# A helical minibinder against Erysipelothrix dihydrofolate reductase

The target, dihydrofolate reductase from Erysipelothrix: MITCIAAMNQYGTIGRDGVMPWHSSEDLKHFKSYTMGKDLCMGRVTYEGLPQKLRGRNIHVITTDTTYPNSIQDINAFFKTYKNSEKECVVCGGGTIYELLLPICDKLVLSFIKDNDVIGDTYFPSFSINEFRIKEMREFKEYNLVIYERVI

The starting design, a 72-residue minibinder: MKIKLSEEDIDELKEIAEGGKNLWDAVHFLGRKIKDPDDWWKLFKIVHELIEKYGDNEKKVIEKLAEVLKKL

Structure prediction before any mutation:
């Protein structure tokens, strides 16, 4: 199973100048809880932007730099083992990584942050209403959560 | 709901649908026009109700959304 986890505002903004342009302790807690004990995949910028190294996760970094722990050199070979498996790989961004991997994702875990003061330069990719259906919605003080599942 | 969109904004929404862009682009376009995140979220839920009703027809979903917005 391949899952995209992302946080965005109502503009679809996920970043500005290579960083997340808002702060939500509720969303950070959600991210930490969802990713615990799972395999993660992310780009170099996202990995470097983590507030601290996350314990209890297997982090894989899409980069040509082999000094990164568990660098992914062959994306197709890496994700082949997850396509028809109960094992979950959680894609954590950034924007280029979401664009690359969204076509093969089975599940989207999206947070809509209640912060409209920032217009960014990086957006979550568009997806079709025919590809994904809402499985779950939850409402929180700082954000709203939507879980999509692929139907095509 | 305290959503105030001009007829020009509604026409632009229809052009997004006709231009081959998907409904998700239309929802984020509306996000640029709606100041209150809770009002945007109410609209987001309405969009998904329309998707469940008209599912296969993105243009019809956007047409119904535009009708809802004119009544606000």
């Amino acid at each position: 199973m391949i899952t995209c986890i992302a946080a965005m505002n109502q503009y679809g903004t996920i970043g500005r100048d290579g960083v997340m342009p808002w702060h939500s302790s509720e969303d950070l807690k959600h991210f930490k809880s969802y990713t615990m004990g799972k395999d993660l995949c992310m780009g170099r910028v996202t990995y470097e932007g983590l507030p601290q190294k996350l314990r209890g996760r297997n982090i894989h970094v899409i980069t040509t730099d082999t000094t990164y722990p568990n660098s992914i050199q062959d994306i197709n070979a890496f994700f082949k083992t997850y396509k028809n498996s109960e094992k979950e790989c959680v894609v954590c961004g950034g924007g280029t990584i979401y664009e690359l991997l969204l076509p093969i994702c089975d599940k989207l875990v999206l947070s809509f942050i209640k912060d409209n003061d920032v217009i960014g330069d990086t957006y979550f990719p568009s997806f079709s209403i025919n590809e994904f259906r809402i499985k779950e919605m939850r409402e929180f003080k700082e954000y709203n959560l939507v879980i999509y599942e692929r139907v095509i | 709901m305290k959503i105030k969109l001009s007829e020009e904004d509604i026409d632009e929404l229809k052009e997004i649908a006709e231009g081959g862009k998907n409904l998700w682009d239309a929802v984020h376009f509306l996000g640029r026009k709606i100041k209150d995140p809770d009002d945007w979220w109410k609209l987001f839920k309405i969009v998904h109700e329309l998707i469940e009703k008209y599912g296969d027809n993105e243009k019809k979903v956007i047409e119904k959304l535009a009708e809802v917005l004119k009544k606000l």

The site was a patch of target strands bearing F112, I134, M137, V146 and Y148, bordered by loops around Q10, K114 and S126 to I129. The binder's helix 2 lay along Q10, Y11 and F127, while helix 3 covered the strands with W40, W41 and F44.

All structures and outcomes here were computed, so the verdicts reflect predicted interface quality and no measured affinity. Each round made one or more replacements in the baseline, the best design up to that point, and was judged against it.

## The interhelical loop and the polar rim

Round 1 tried D36L, and the predicted effect was strongly negative. Binder D36, in the loop between helices 2 and 3, had only grazed target Q10 and N116, yet with leucine the complex could no longer be modelled reliably. Such marginal contacts do not explain the loss. Aspartate just before a helix often caps it, so D36 may have been shaping the binder itself.

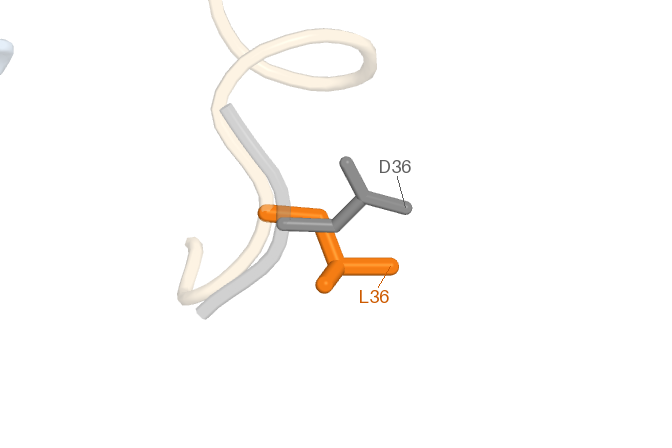
D36L, with the old side chain in gray and the new one in orange; target residues, blue in these close-ups, are too distant to appear here. The close-ups each come from a single predicted structure, whose polar contacts are dashed; some don't hold up in repeat predictions, and the text doesn't count them.

In round 2, E58K had a neutral predicted effect. E58, on binder helix 4, had brushed target S128, and lysine made no lasting contact. Binder L23 lost target I129 and binder F44 lost target M137, but the charge reversal was tolerated overall, and the baseline stood.

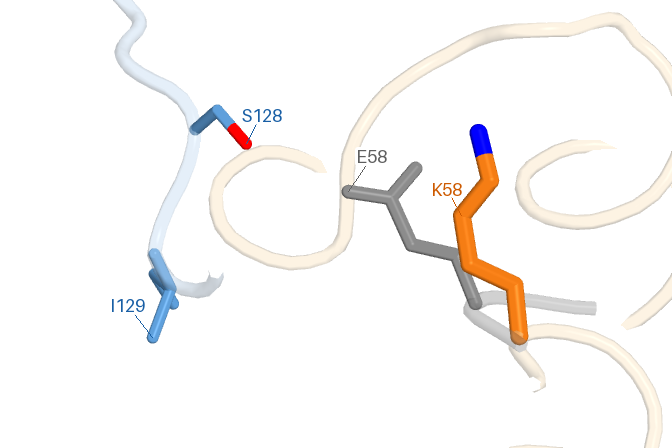
E58K beside target S128 and I129.

The predicted effect of D36F, in round 3, was negative. Phenylalanine kept only a glancing contact with target Q10. On either side of it, the binder's K35 backbone lost its hydrogen bond to target N116, and D38 lost its salt bridge to target K114, suggesting that the loop had shifted.

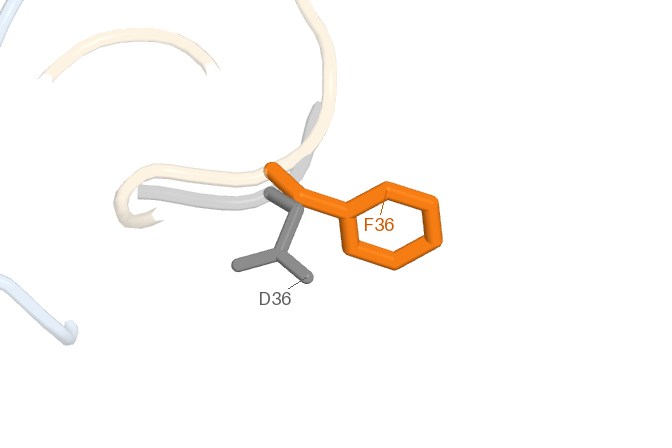
D36F, with no target residue near enough to draw.

Round 4, D36H, also came out negative in the prediction. Histidine found no steady partner. Binder P37 picked up target D115, but the K35 bond to N116 went again, as did the hydrogen bonds from binder H28 to the backbone of target Q10 and G12. Aliphatic, aromatic and polar substitutes had all fared worse than aspartate, consistent with a structural role for its short, charged side chain.

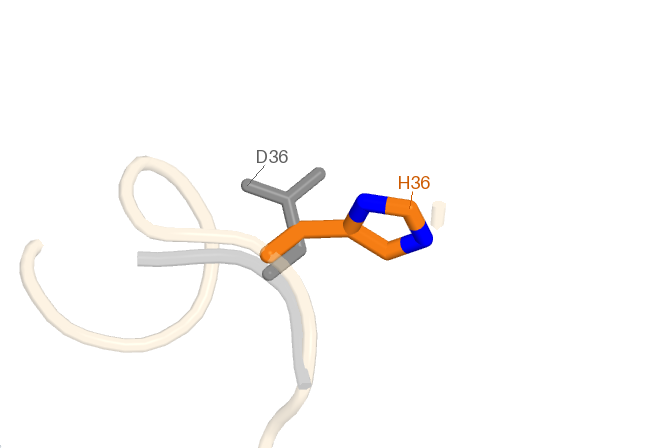
D36H, shown without target residues because none lies close enough.

Round 5 made D38A, with a negative predicted effect. Near the start of binder helix 3, D38 had paired with target K114, which alanine could not do. The H28 and K35 hydrogen bonds disappeared too, so a polar side chain here may have helped seat this whole edge. The starting design remained the baseline.

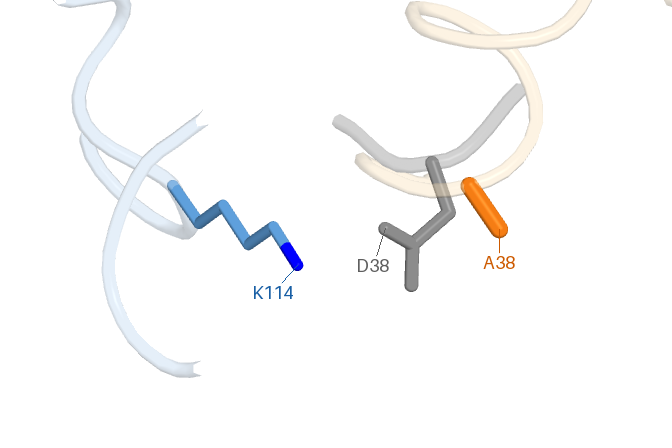
D38A next to target K114.

## Around target Q10 and F112

For N22A+G31A, in round 6, the predicted effect was negative. Alanine at binder loop position 22 gave up a hydrogen bond to the backbone of target F127. On helix 2, A31 kept glycine's backbone bond to target Q10 and added contact with Q10 and Y11, while nearby H28 lost its hold on Q10, Y11 and G12. The new methyl group may have crowded that loop, but the cost could not be assigned to either replacement.

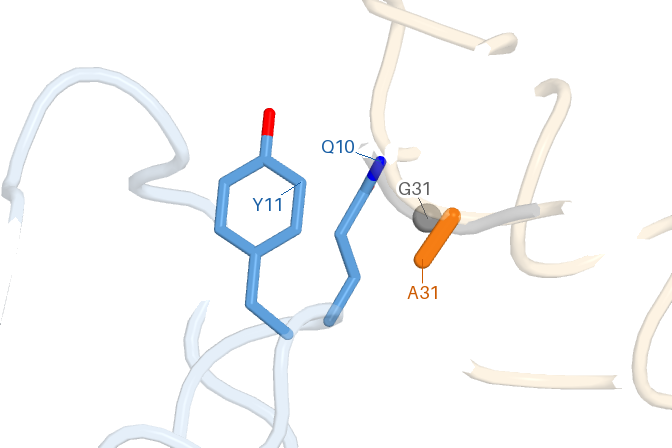
G31A against target Q10 and Y11.

Round 7 introduced V27L, whose predicted effect was positive. Valine on binder helix 2 had made no steady target contact, whereas the longer leucine just reached Q10 and I129. Binder L23 meanwhile lost I129, so the contacts alone hardly explain the gain. Leucine favors a helix more than valine does and may also have filled space better. L27 entered the baseline.

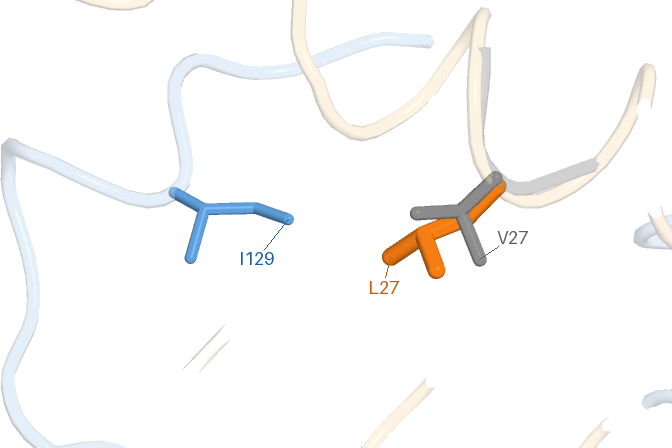
V27L near target I129.

W40F followed in round 8, with a positive predicted effect. The tryptophan on binder helix 3 had rested against target Q10 and F112, and phenylalanine kept only Q10. Elsewhere, binder N22 traded its F127 hydrogen bond for close contact with target F127 and S128, and L23 regained I129. Binder W24 left I129, and W41 left F112. The smaller ring may have let the helices settle more comfortably, and it was carried forward.

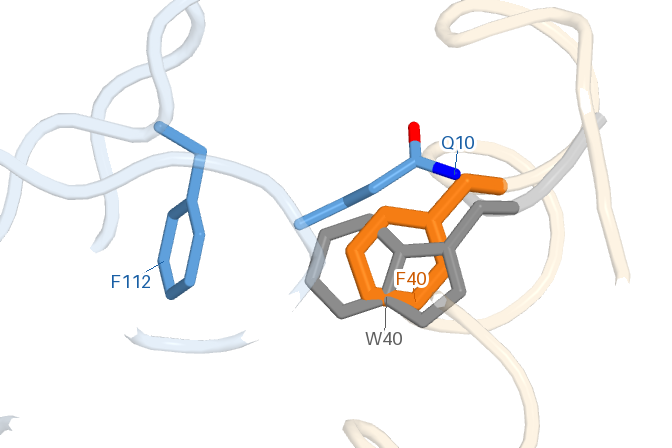
W40F with target Q10 and F112.

## The edge from target I129 to M137

The prediction for H48D, in round 9, showed a positive effect. In this baseline, H48 on binder helix 3 only skimmed target I134 and M137, while aspartate sat against M137. A carboxylate is an unexpected partner for methionine, and no salt bridge appeared, so the chemistry remained unclear. The shorter side chain may simply have fitted better. D48 joined the baseline.

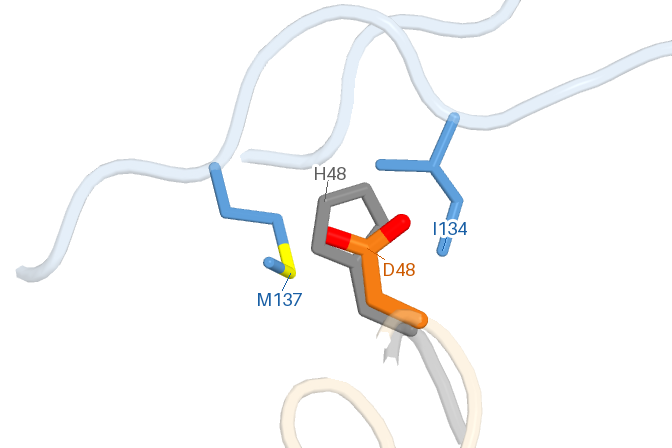
H48D beside target I134 and M137.

Round 10 tested L23I, and its predicted effect was large and negative. Both isomers contacted target I129 from the start of binder helix 2. N22 regained its F127 hydrogen bond and F44 reached M137, but across the interface H28 lost its bonds to target Q10 and G12, and K35 its bond to N116. Isoleucine branches close to the backbone, which may have nudged the helix enough to loosen those distant contacts.

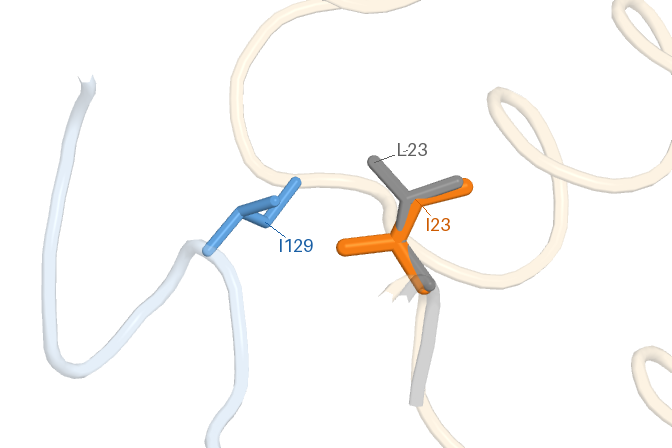
L23I against target I129.

I51F, in round 11, had a strongly negative predicted effect. Isoleucine on binder helix 3 had touched both I129 and R133 of the target, and phenylalanine retained only I129. Binder D48 came away from M137, and N22 exchanged its packing against F127 for a hydrogen bond. A new bond from H28 to the target Y11 backbone did not compensate. The ring was probably too bulky for this spot, and I51 stayed.

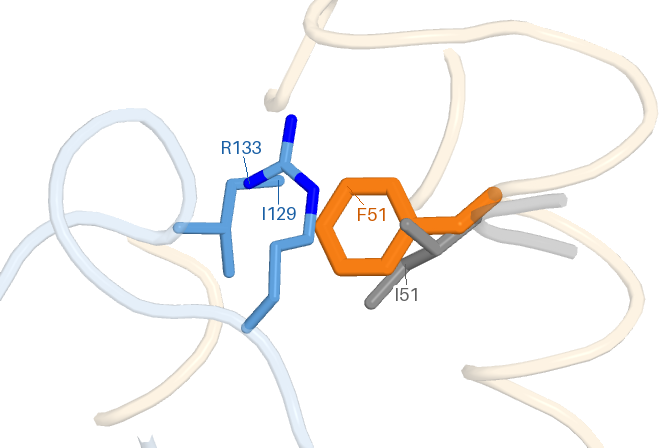
I51F with target I129 and R133.

## The helical face from target Y11 to Y148

Round 12 combined G31M+F40V, for a large negative predicted effect. Binder G31 and F40 had both engaged target Q10, through the backbone and the ring respectively, and after the change no dependable bound arrangement emerged. Methionine could have collided with the Q10 loop, or valine could have left a cavity. The pair did not separate these possibilities.

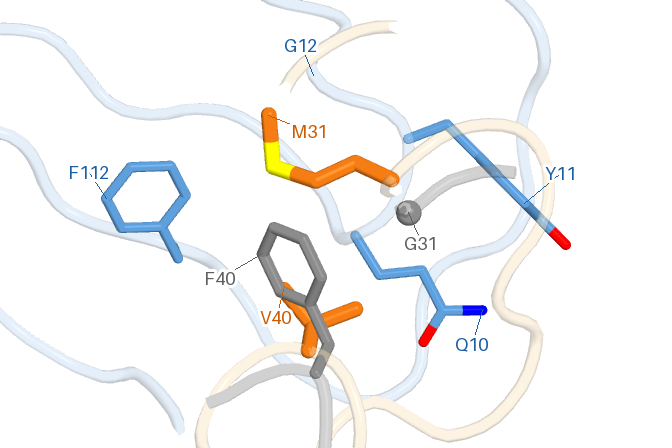
G31M+F40V by target Q10, Y11, G12 and F112.

With D38N, in round 13, the predicted effect was negligible. The binder's salt bridge to target K114 dwindled to a light touch, while H28 gained a hydrogen bond to the target Y11 backbone. Alanine had been costly in an earlier baseline, so the polar character and shape of residue 38 may have mattered more than its charge. D38 was retained.

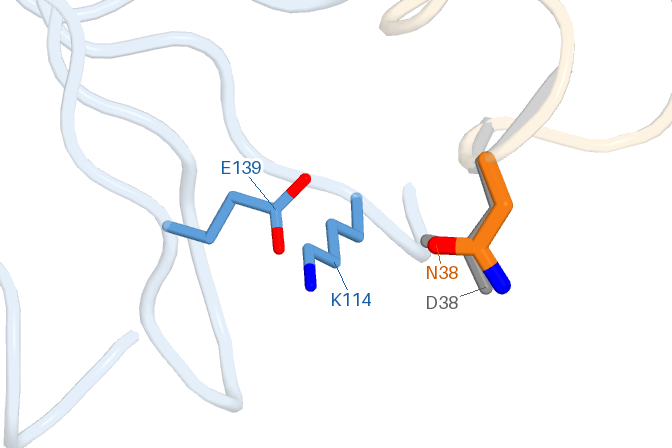
D38N with target K114 and E139.

Round 14 paired H28M+F44Y, and the predicted effect was positive. On binder helix 2, methionine kept the contact with target Y11 but gave up histidine's bonds to the Q10 and G12 backbone, which were therefore dispensable in this combination. On helix 3, tyrosine preserved phenylalanine's contacts with target F112 and V146, added I134 and M137, and hydrogen-bonded to Y148. Binder R32 also bonded to target Y123, W41 reached R138, and K45 met M137.

Tyrosine seemed well suited to a hydrophobic patch with a hydroxyl partner at its edge, although neither replacement was tested alone. Both were adopted.

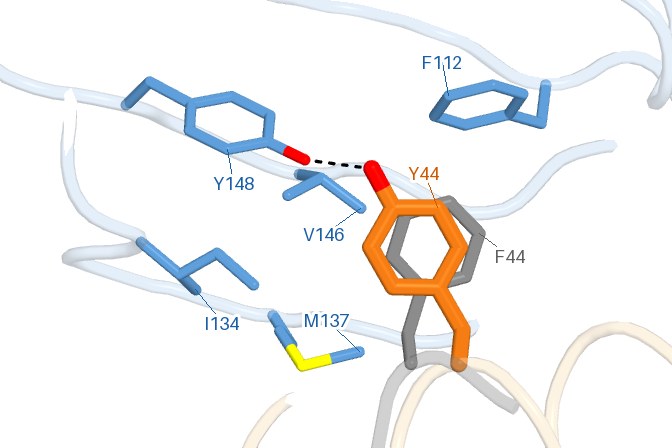
F44Y among target F112, I134, M137, V146 and Y148.

The predicted effect of N22T+W41M, in round 15, was negative. Threonine kept the binder's contacts with target S126, F127 and S128 and added a bond to the F127 backbone. On helix 3, methionine held target M137, N144 and V146 but lost the indole's reach to R138 and E139. Binder K45 swapped M137 for a salt bridge to E139, and the Y44–Y148 and K35–N116 hydrogen bonds disappeared. These losses cast suspicion on removing the broad tryptophan ring, though this round alone could not settle it.

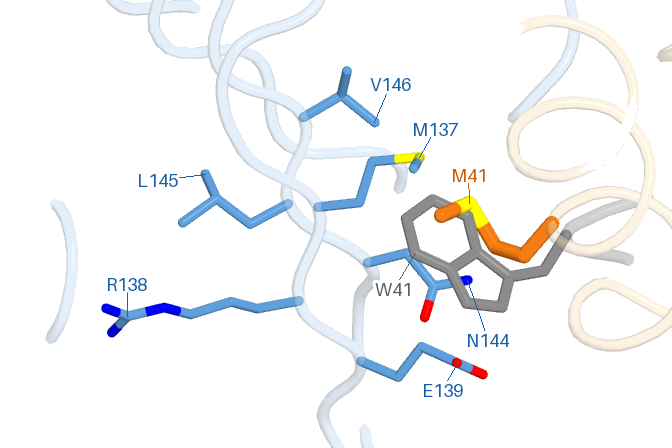
W41M over target M137, R138, E139, N144, L145 and V146.

## The target loop around S128

In round 16, E58D left the prediction essentially unchanged. By now binder E58 lay against target S128 and I129, hydrogen-bonding to S128 and the I129 backbone. Aspartate reproduced all of this despite its shorter reach. Together with the earlier tolerance of lysine, this suggested a permissive position, and E58 was kept.

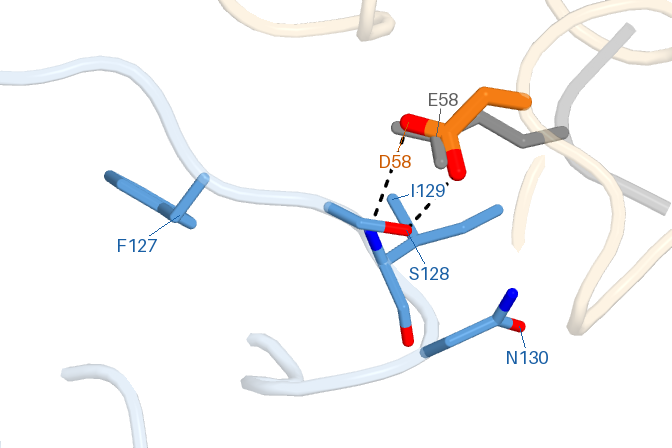
E58D along target F127, S128, I129 and N130.

Round 17 made N22T alone, with a neutral predicted effect. Like asparagine, threonine in this binder loop bonded to target S126 and lay against F127 and S128. Its extra bond to the F127 backbone brought no evident benefit, so N22 stayed. The result also pointed to W41M as the likely source of the loss in round 15.

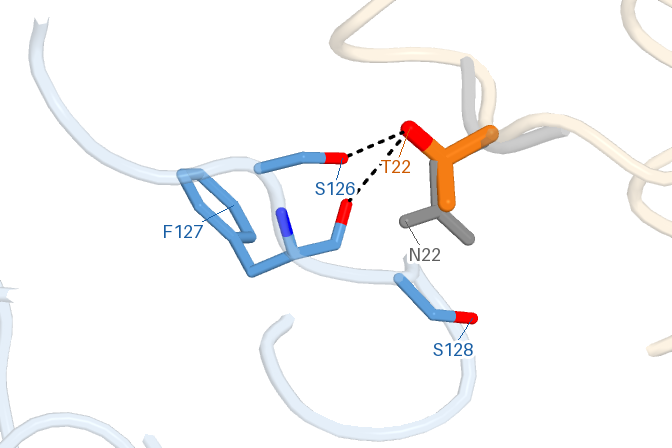
N22T beside target S126, F127 and S128.

## The assembled interface

The best design was the baseline from round 14, carrying V27L+H28M+W40F+F44Y+H48D. Its predicted interface was confidently modelled and far better than that of the starting design.

Its sequence: MKIKLSEEDIDELKEIAEGGKNLWDALMFLGRKIKDPDDFWKLYKIVDELIEKYGDNEKKVIEKLAEVLKKL

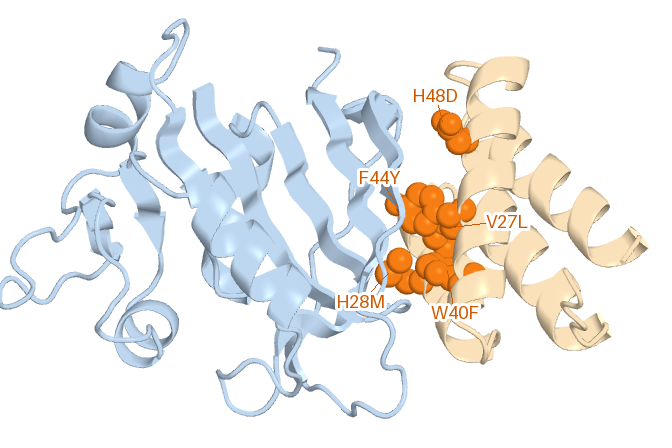
The whole final complex, with the target in pale blue, the binder in pale orange and the side chains that differ from the start as orange spheres.

## What this target wants from a binder

The predictions favored an aromatic face over the target's strands. Binder W41 spanned M137 to E139, N144 and V146, while Y44, introduced together with M28 against target Y11, covered the hydrophobic patch and bonded to Y148. Binder W24, never replaced, lay against target M8, L110, F112, F124, S126 and F127. Around these rings, fit appeared to matter more than bulk, with the models preferring leucine at 23 and 27, phenylalanine at 40, aspartate at 48 and isoleucine at 51.

At the rim, they favored aspartate at binder position 36 despite its scant target contact, and aspartate or asparagine at 38, facing target K114. Backbone bonds from binder G31 and I34 to target Q10, and from K35 to N116, lined this edge. Position 22 accepted either small polar residue tried, and 58 was forgiving.

The predictions argued against leucine, phenylalanine or histidine at 36, alanine at 38, isoleucine at 23, phenylalanine at 51 and probably methionine at 41. Glycine remained the safer choice at 31, although larger residues there were tested only alongside other replacements.